Q: Which surface of the target, a DUF3572 domain-containing protein from Paracoccaceae, does this nanobody cover?

Target: MAAAGRNSPTDFAEALALKALEFLSRRGDLLNVFLGSTGMSADDLRARLSDPEVLAAAMDFLMLDDRWVVDFATEAGINPEKILAVRRQLPGGDLPHWT

Starting nanobody: QVQLVESGGGLVQPGGSLRLSCAASGFNFSRSMMNWYRQVPGQGLEWVTSIITPSFRLYADSVKGRFTVSRDNPKSTVSLQMNSLKPEDTGVYYCMAQALRRGGPEHWGQGTQVTVSS

Predicted complex (target, then binder):
Amino acid sequence: MAAAGRNSPTDFAEALALKALEFLSRRGDLLNVFLGSTGMSADDLRARLSDPEVLAAAMDFLMLDDRWVVDFATEAGINPEKILAVRRQLPGGDLPHWT
Amino acid sequence: QVQLVESGGGLVQPGGSLRLSCAASGFNFSRSMMNWYRQVPGQGLEWVTSIITPSFRLYADSVKGRFTVSRDNPKSTVSLQMNSLKPEDTGVYYCMAQALRRGGPEHWGQGTQVTVSS
């Protein structure tokens, strides 16, 4: 159902994932742990802030802890259940790797 | 026309502090990622830090914990607080602006000299 244009479901998912990176950057060492888990330097992240695969990885990292998901959803003003729906709009979202 | 003007450079002793400022005009500042780079003598241009929003900041490992970047969107300014300065921080510091969307042009200032020496 994604329409071509600026307000497609993919655009919303990418925008929300960027907000997730911002959330991680404000929480102790979480951004550093995320970068370490992906093998990226901070300069790599700077250069790839619009890369859908990087954004998908940020959402996967966020979803490792229910407390982070709830806090992020509260800050973003969305239902936490929508986090899963957002992840599915990004690369690899169909894969069952949240076990 | 786009202008980025850095200021605040100077000579400081090791362990000292400096605060750089970058005044911006001629583009949509609030929708731009703002960056500091430095040209270190005998080396290429080195990324130092970026600020995407007032609360989203990234730092090179070499400056993390010592440098703090901030931005004031209403005043279209970016600041870099540099503490615990070392001789290896010596260089010309450049402010650079790039739109958050893909493919935006890079706009560069002319730089300000920072020298850390006893």

A: A mostly helical patch, where the target's Leu21, Leu45 and Leu49 lie alongside charged Glu22, Arg26, Asp43 and Arg46. The binder meets it mainly through CDR2 and framework Trp47. All structures and binding effects here are computed, with no experimental test. Numbering is sequential along each chain, rather than by an antibody scheme.

Q: What do the binder mutations T53H and F56H do? In CDR2, Thr53 hydrogen-bonds to target Glu22, and Phe56 rests against target Leu21, Glu22, Ser25 and Leu49.

A: The design ranks far worse than the start, with no reliable pose. Histidine may be too polar to replace phenylalanine between leucines, though either mutation could be responsible.

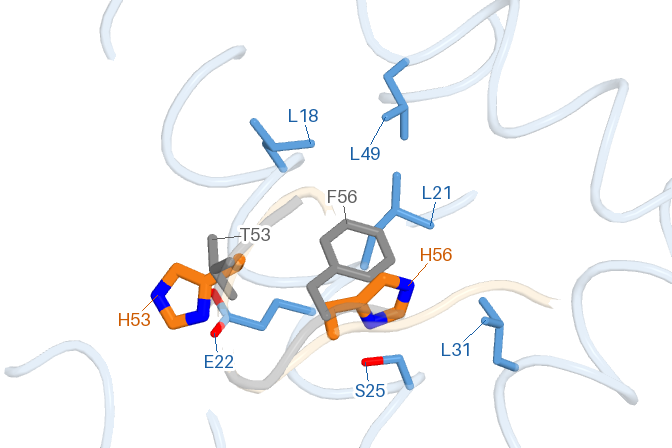
F56H and T53H laid onto the earlier pose near target Leu21, Glu22 and Leu49, with old side chains gray, new ones orange and target residues blue. Here and below, any dashes link polar atoms that lie close in one sampled model; the discussion ignores those that don't recur across predictions.

Q: What about S50I with S55W? These CDR2 serines touch target Arg46 and Arg26, respectively.

A: Predicted affinity is lower, and the binder's placement is uncertain. Larger, hydrophobic side chains may sit awkwardly beside these arginines.

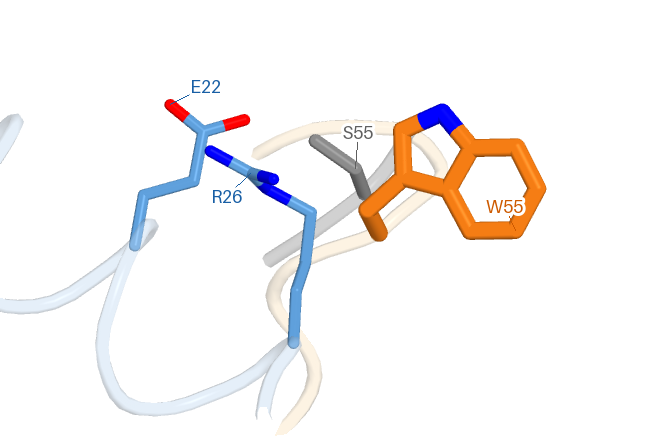
S55W with target Glu22 and Arg26.

Q: And M33E with R57K? Met33 in CDR1 grazes target Arg46 and Leu49, while Arg57 in CDR2 has no lasting contact.

A: This is a much poorer predicted binder, without a dependable pose. Glutamate could in principle pair with Arg46, but it also brings charge near Leu49, which may be costly.

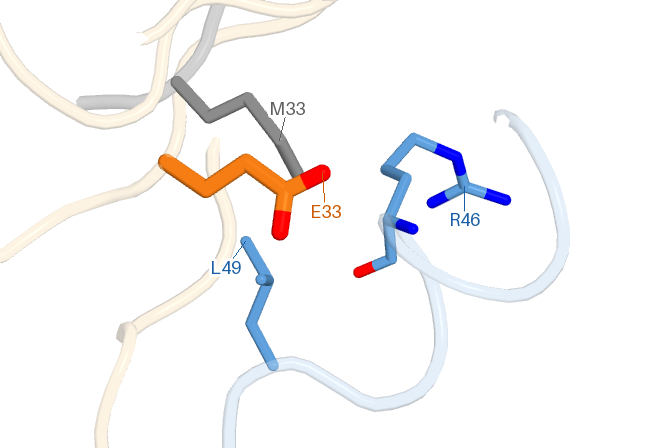
M33E with target Arg46 and Leu49.

Q: Suppose M33E comes with T53N, replacing the threonine bonded to target Glu22?

A: The pair is predicted to weaken binding greatly, and no clear arrangement emerges. Glu33 is a shared suspect, although asparagine could also disturb the hydrogen bond.

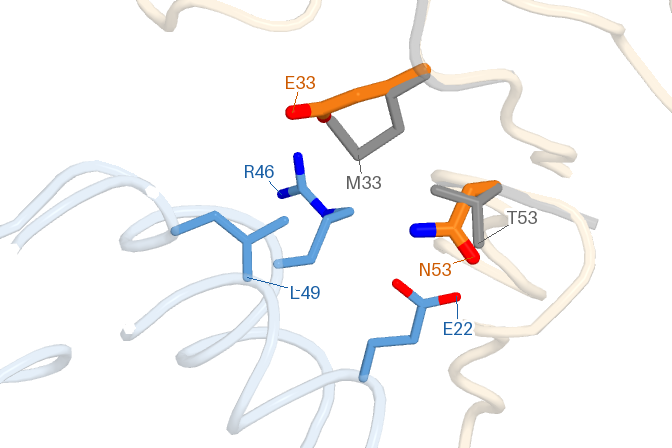
T53N and M33E laid onto the earlier pose near target Glu22, Arg46 and Leu49.

Q: How do S55R and F56V fare, changing the serine beside target Arg26 and the ring between the target's leucines?

A: They rank far worse, leaving the pose unresolved. Valine probably cannot span the ring's space, and the new arginine may repel Arg26.

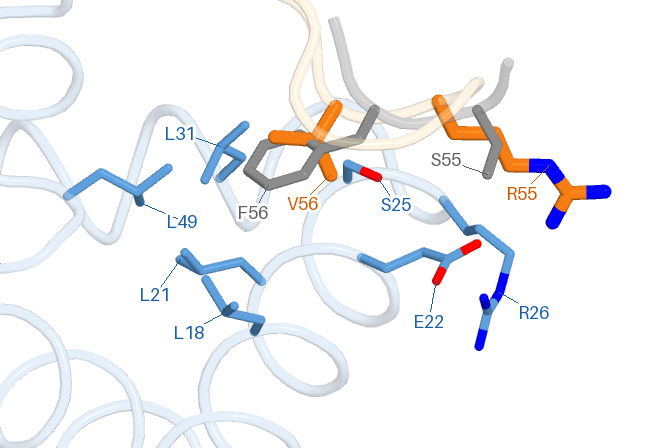
F56V and S55R with target Leu21, Glu22, Arg26 and Leu49.

Q: What of S55K with L58R? Ser55 meets target Arg26, and Leu58 in CDR2 lies against target Leu45 and Arg46.

A: Predicted affinity is much lower, with no trustworthy pose. Both mutations put positive charge near target arginines, so repulsion is plausible.

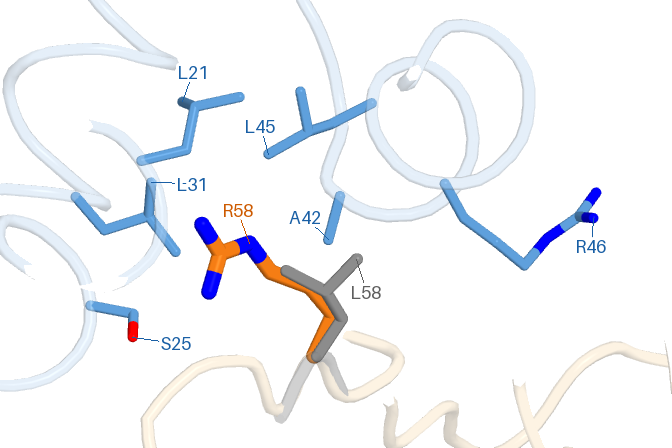
L58R laid onto the earlier pose near target Leu45 and Arg46.

Q: And S55N with Q98T? Besides the serine at target Arg26, this changes a CDR3 glutamine with no steady contact.

A: This design ranks better and becomes the running best. Asn55 brushes target Glu22, Ser25 and Arg26, while Thr98 makes no stable contact. Binder Thr53 loses its hydrogen bond, but binder Leu100 now meets target Leu49 and bonds through its backbone to target Ser50. CDR3 may be better seated, though neither mutation can be credited alone.

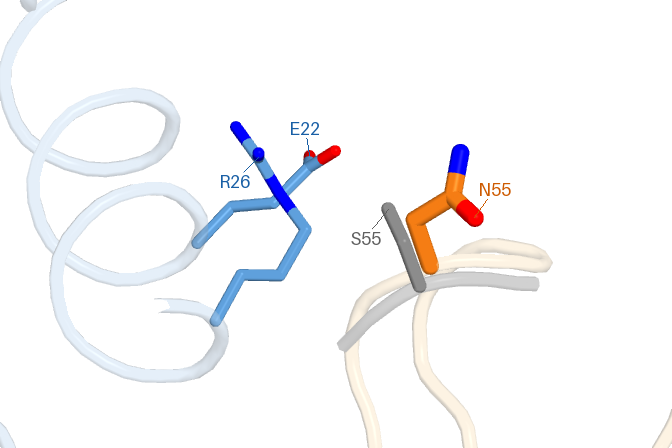
S55N with target Glu22 and Arg26.

Q: On that background, what do S50T and F56L do? Binder Ser50 touches target Arg46, and Phe56 still reaches target Leu21 and Leu49.

A: They give a far poorer predicted binder with no settled pose. Leucine preserves hydrophobicity but may miss the ring's shape, and threonine's extra methyl could crowd Arg46.

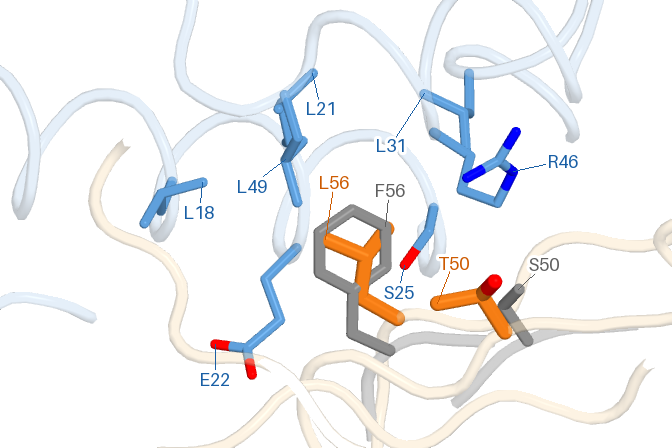
F56L and S50T with target Leu21, Arg46 and Leu49.

Q: What about M33E with N55S? Met33 now leans on target Arg46, and Asn55 skims target Glu22, Ser25 and Arg26.

A: The design ranks far below the running best, and its pose is uncertain. Since the start accommodates Ser55, Glu33 seems the likelier cause.

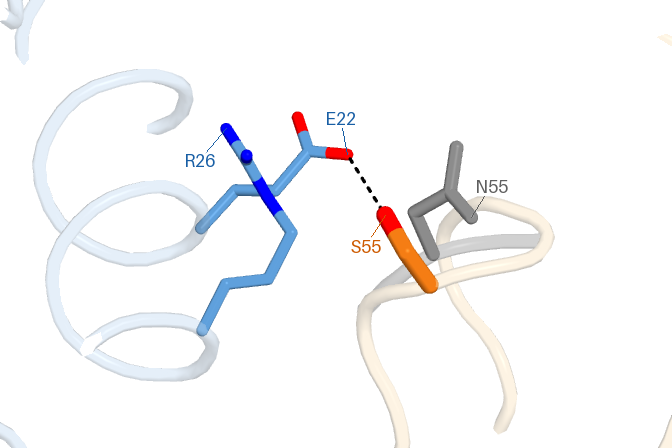
N55S with target Glu22 and Arg26.

Q: And F56L with L100Y? Phe56 spans target Leu21 to Leu49, while Leu100 contacts target Leu49 and Ser50.

A: These are predicted to weaken binding. Leu56 keeps only target Leu21, and Tyr100 rests on target Leu18 instead of its former partners. Binder Thr53 regains target Glu22, and the Asn55 backbone bonds to target Ser25, but this apparently cannot offset both mutated positions leaving Leu49.

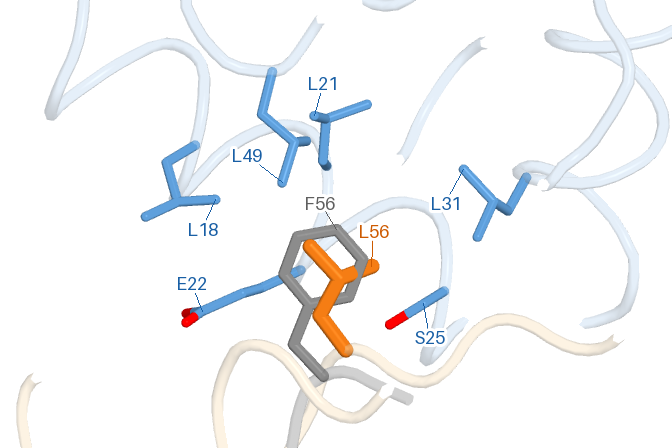
F56L with target Leu21, Glu22, Ser25 and Leu49.

Q: How about S50G with F56Y, removing the side chain against target Arg46 and adding a hydroxyl to the ring near target Leu21?

A: Predicted affinity is far lower, and no convincing pose appears. The hydroxyl may fit badly among leucines, or glycine may loosen the binder's structure.

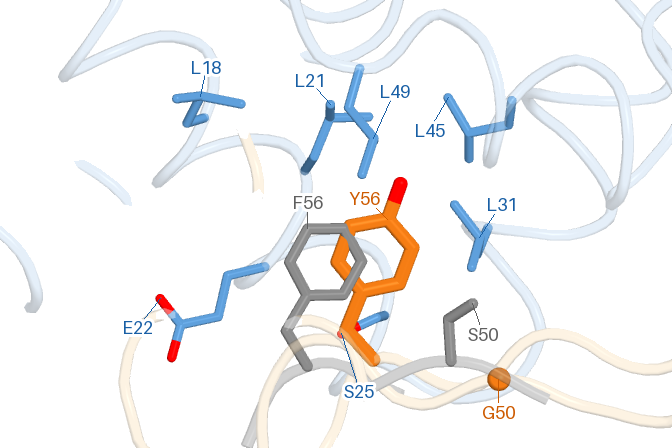
F56Y and S50G with target Leu21, Leu45 and Leu49.

Q: What happens with S50I and R101D? Binder Ser50 contacts target Arg46, while Arg101 in CDR3 just reaches the target's own Ser50.

A: The design ranks worse. Ile50 and Asp101 keep those contacts, and binder Thr53 bonds to target Glu22. However, binder Met33 leaves Arg46, and binder Leu100 trades target Leu49 for Leu18, losses that may explain the drop.

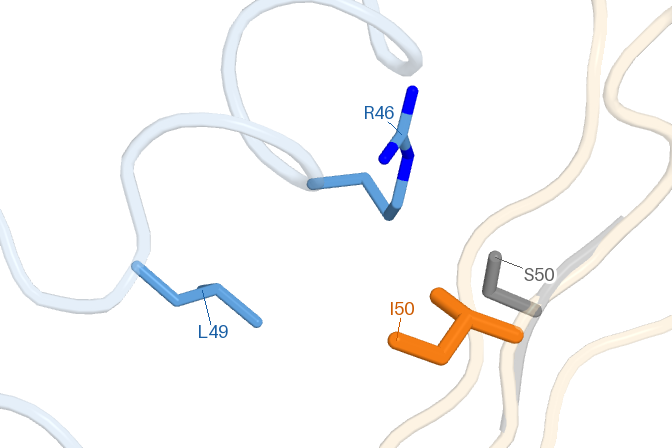
S50I with target Arg46 and Leu49.

Q: And S50Q with R101Y, at the same positions facing target Arg46 and Ser50?

A: This is a much poorer predicted binder, lacking a reliable pose. Glutamine may crowd Arg46, but tyrosine's share is unknown.

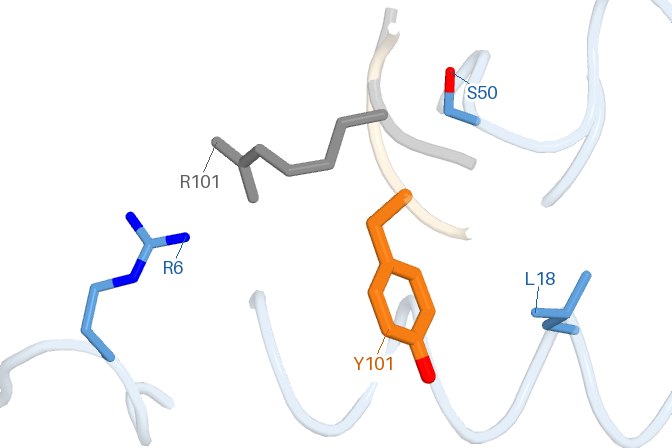
R101Y laid onto the earlier pose near target Arg6, Leu18 and Ser50.

Q: What do P54V and L100I bring? Pro54 in CDR2 has no persistent contact, and Leu100 touches target Leu49 and Ser50.

A: Predicted affinity is higher, so both join the running best. Ile100 reaches target Leu18 as well as Leu49, though the backbone bond to target Ser50 is absent. Its branched shape may suit these leucines, or Val54, still without a steady partner, may help by relaxing the loop.

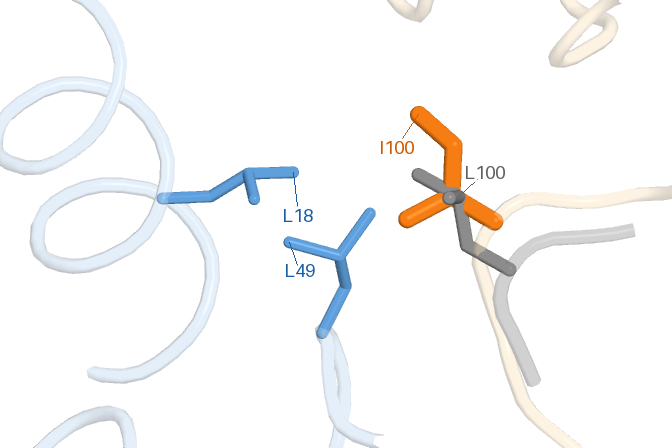
L100I with target Leu18 and Leu49.

Q: What about R31K with G104A? Arg31 in CDR1 touches target Met1, and Gly104 in CDR3 has no regular partner.

A: They are predicted to strengthen binding and are carried forward. Neither new residue holds a target contact, although binder Ile100 now lies against target Ser50. Alanine might stiffen CDR3, but the contacts do not clearly explain the gain.

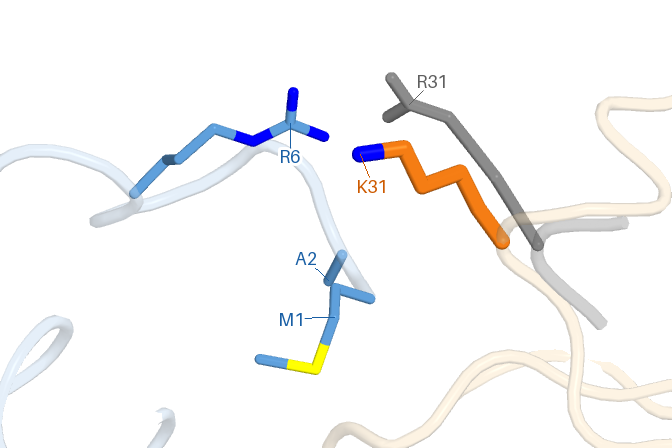
R31K with target Met1, Ala2 and Arg6.

Q: And N55D with L58Y? Asn55 now rests on target Glu22, and Leu58 on target Leu45 and Arg46.

A: The design ranks far worse, with its placement unresolved. Aspartate may repel Glu22, and tyrosine may be too large for leucine's space.

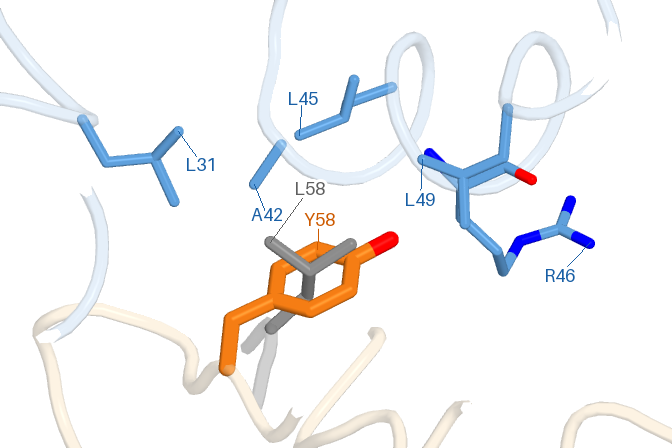
L58Y with target Leu45, Arg46 and Leu49.

Q: Which design is best overall?

A: The one carrying R31K, P54V, S55N, Q98T, L100I and G104A. It ranks far better than the start, with a moderately confident predicted interface.

Final nanobody: QVQLVESGGGLVQPGGSLRLSCAASGFNFSKSMMNWYRQVPGQGLEWVTSIITVNFRLYADSVKGRFTVSRDNPKSTVSLQMNSLKPEDTGVYYCMATAIRRGAPEHWGQGTQVTVSS

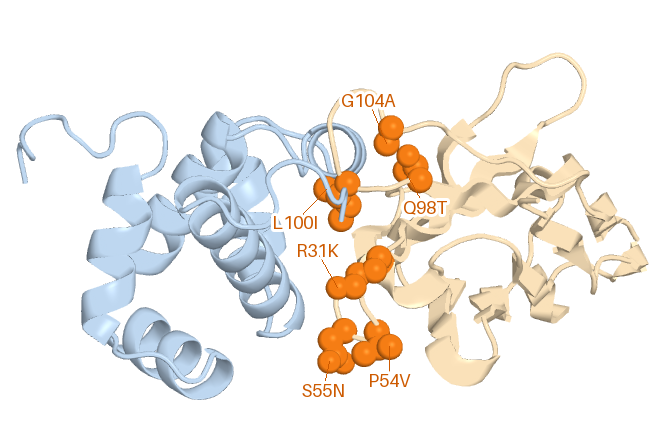
The final complex, with the target pale blue, the binder pale orange and side chains that differ from the start as orange spheres.

Q: What does this target want from a binder?

A: The predictions favor hydrophobic cover for its leucines: Phe56 across target Leu21 and Leu49, Ile52 and Ile100 on Leu49, and Leu58 on Leu45. Around target Arg46, they favor the binder's aromatic Trp47, uncharged Met33, small Ser50 and hydrogen-bonding Tyr37. Neutral polar Thr53 and Asn55 suit target Glu22, while framework Lys64 bonds to target Asn32.

They argue against replacing binder Phe56 or Ser50, putting glutamate at 33, placing charge or a large ring at 55 or 58, and uncovering target Leu49. Because every mutation comes paired with another, these preferences remain inferences.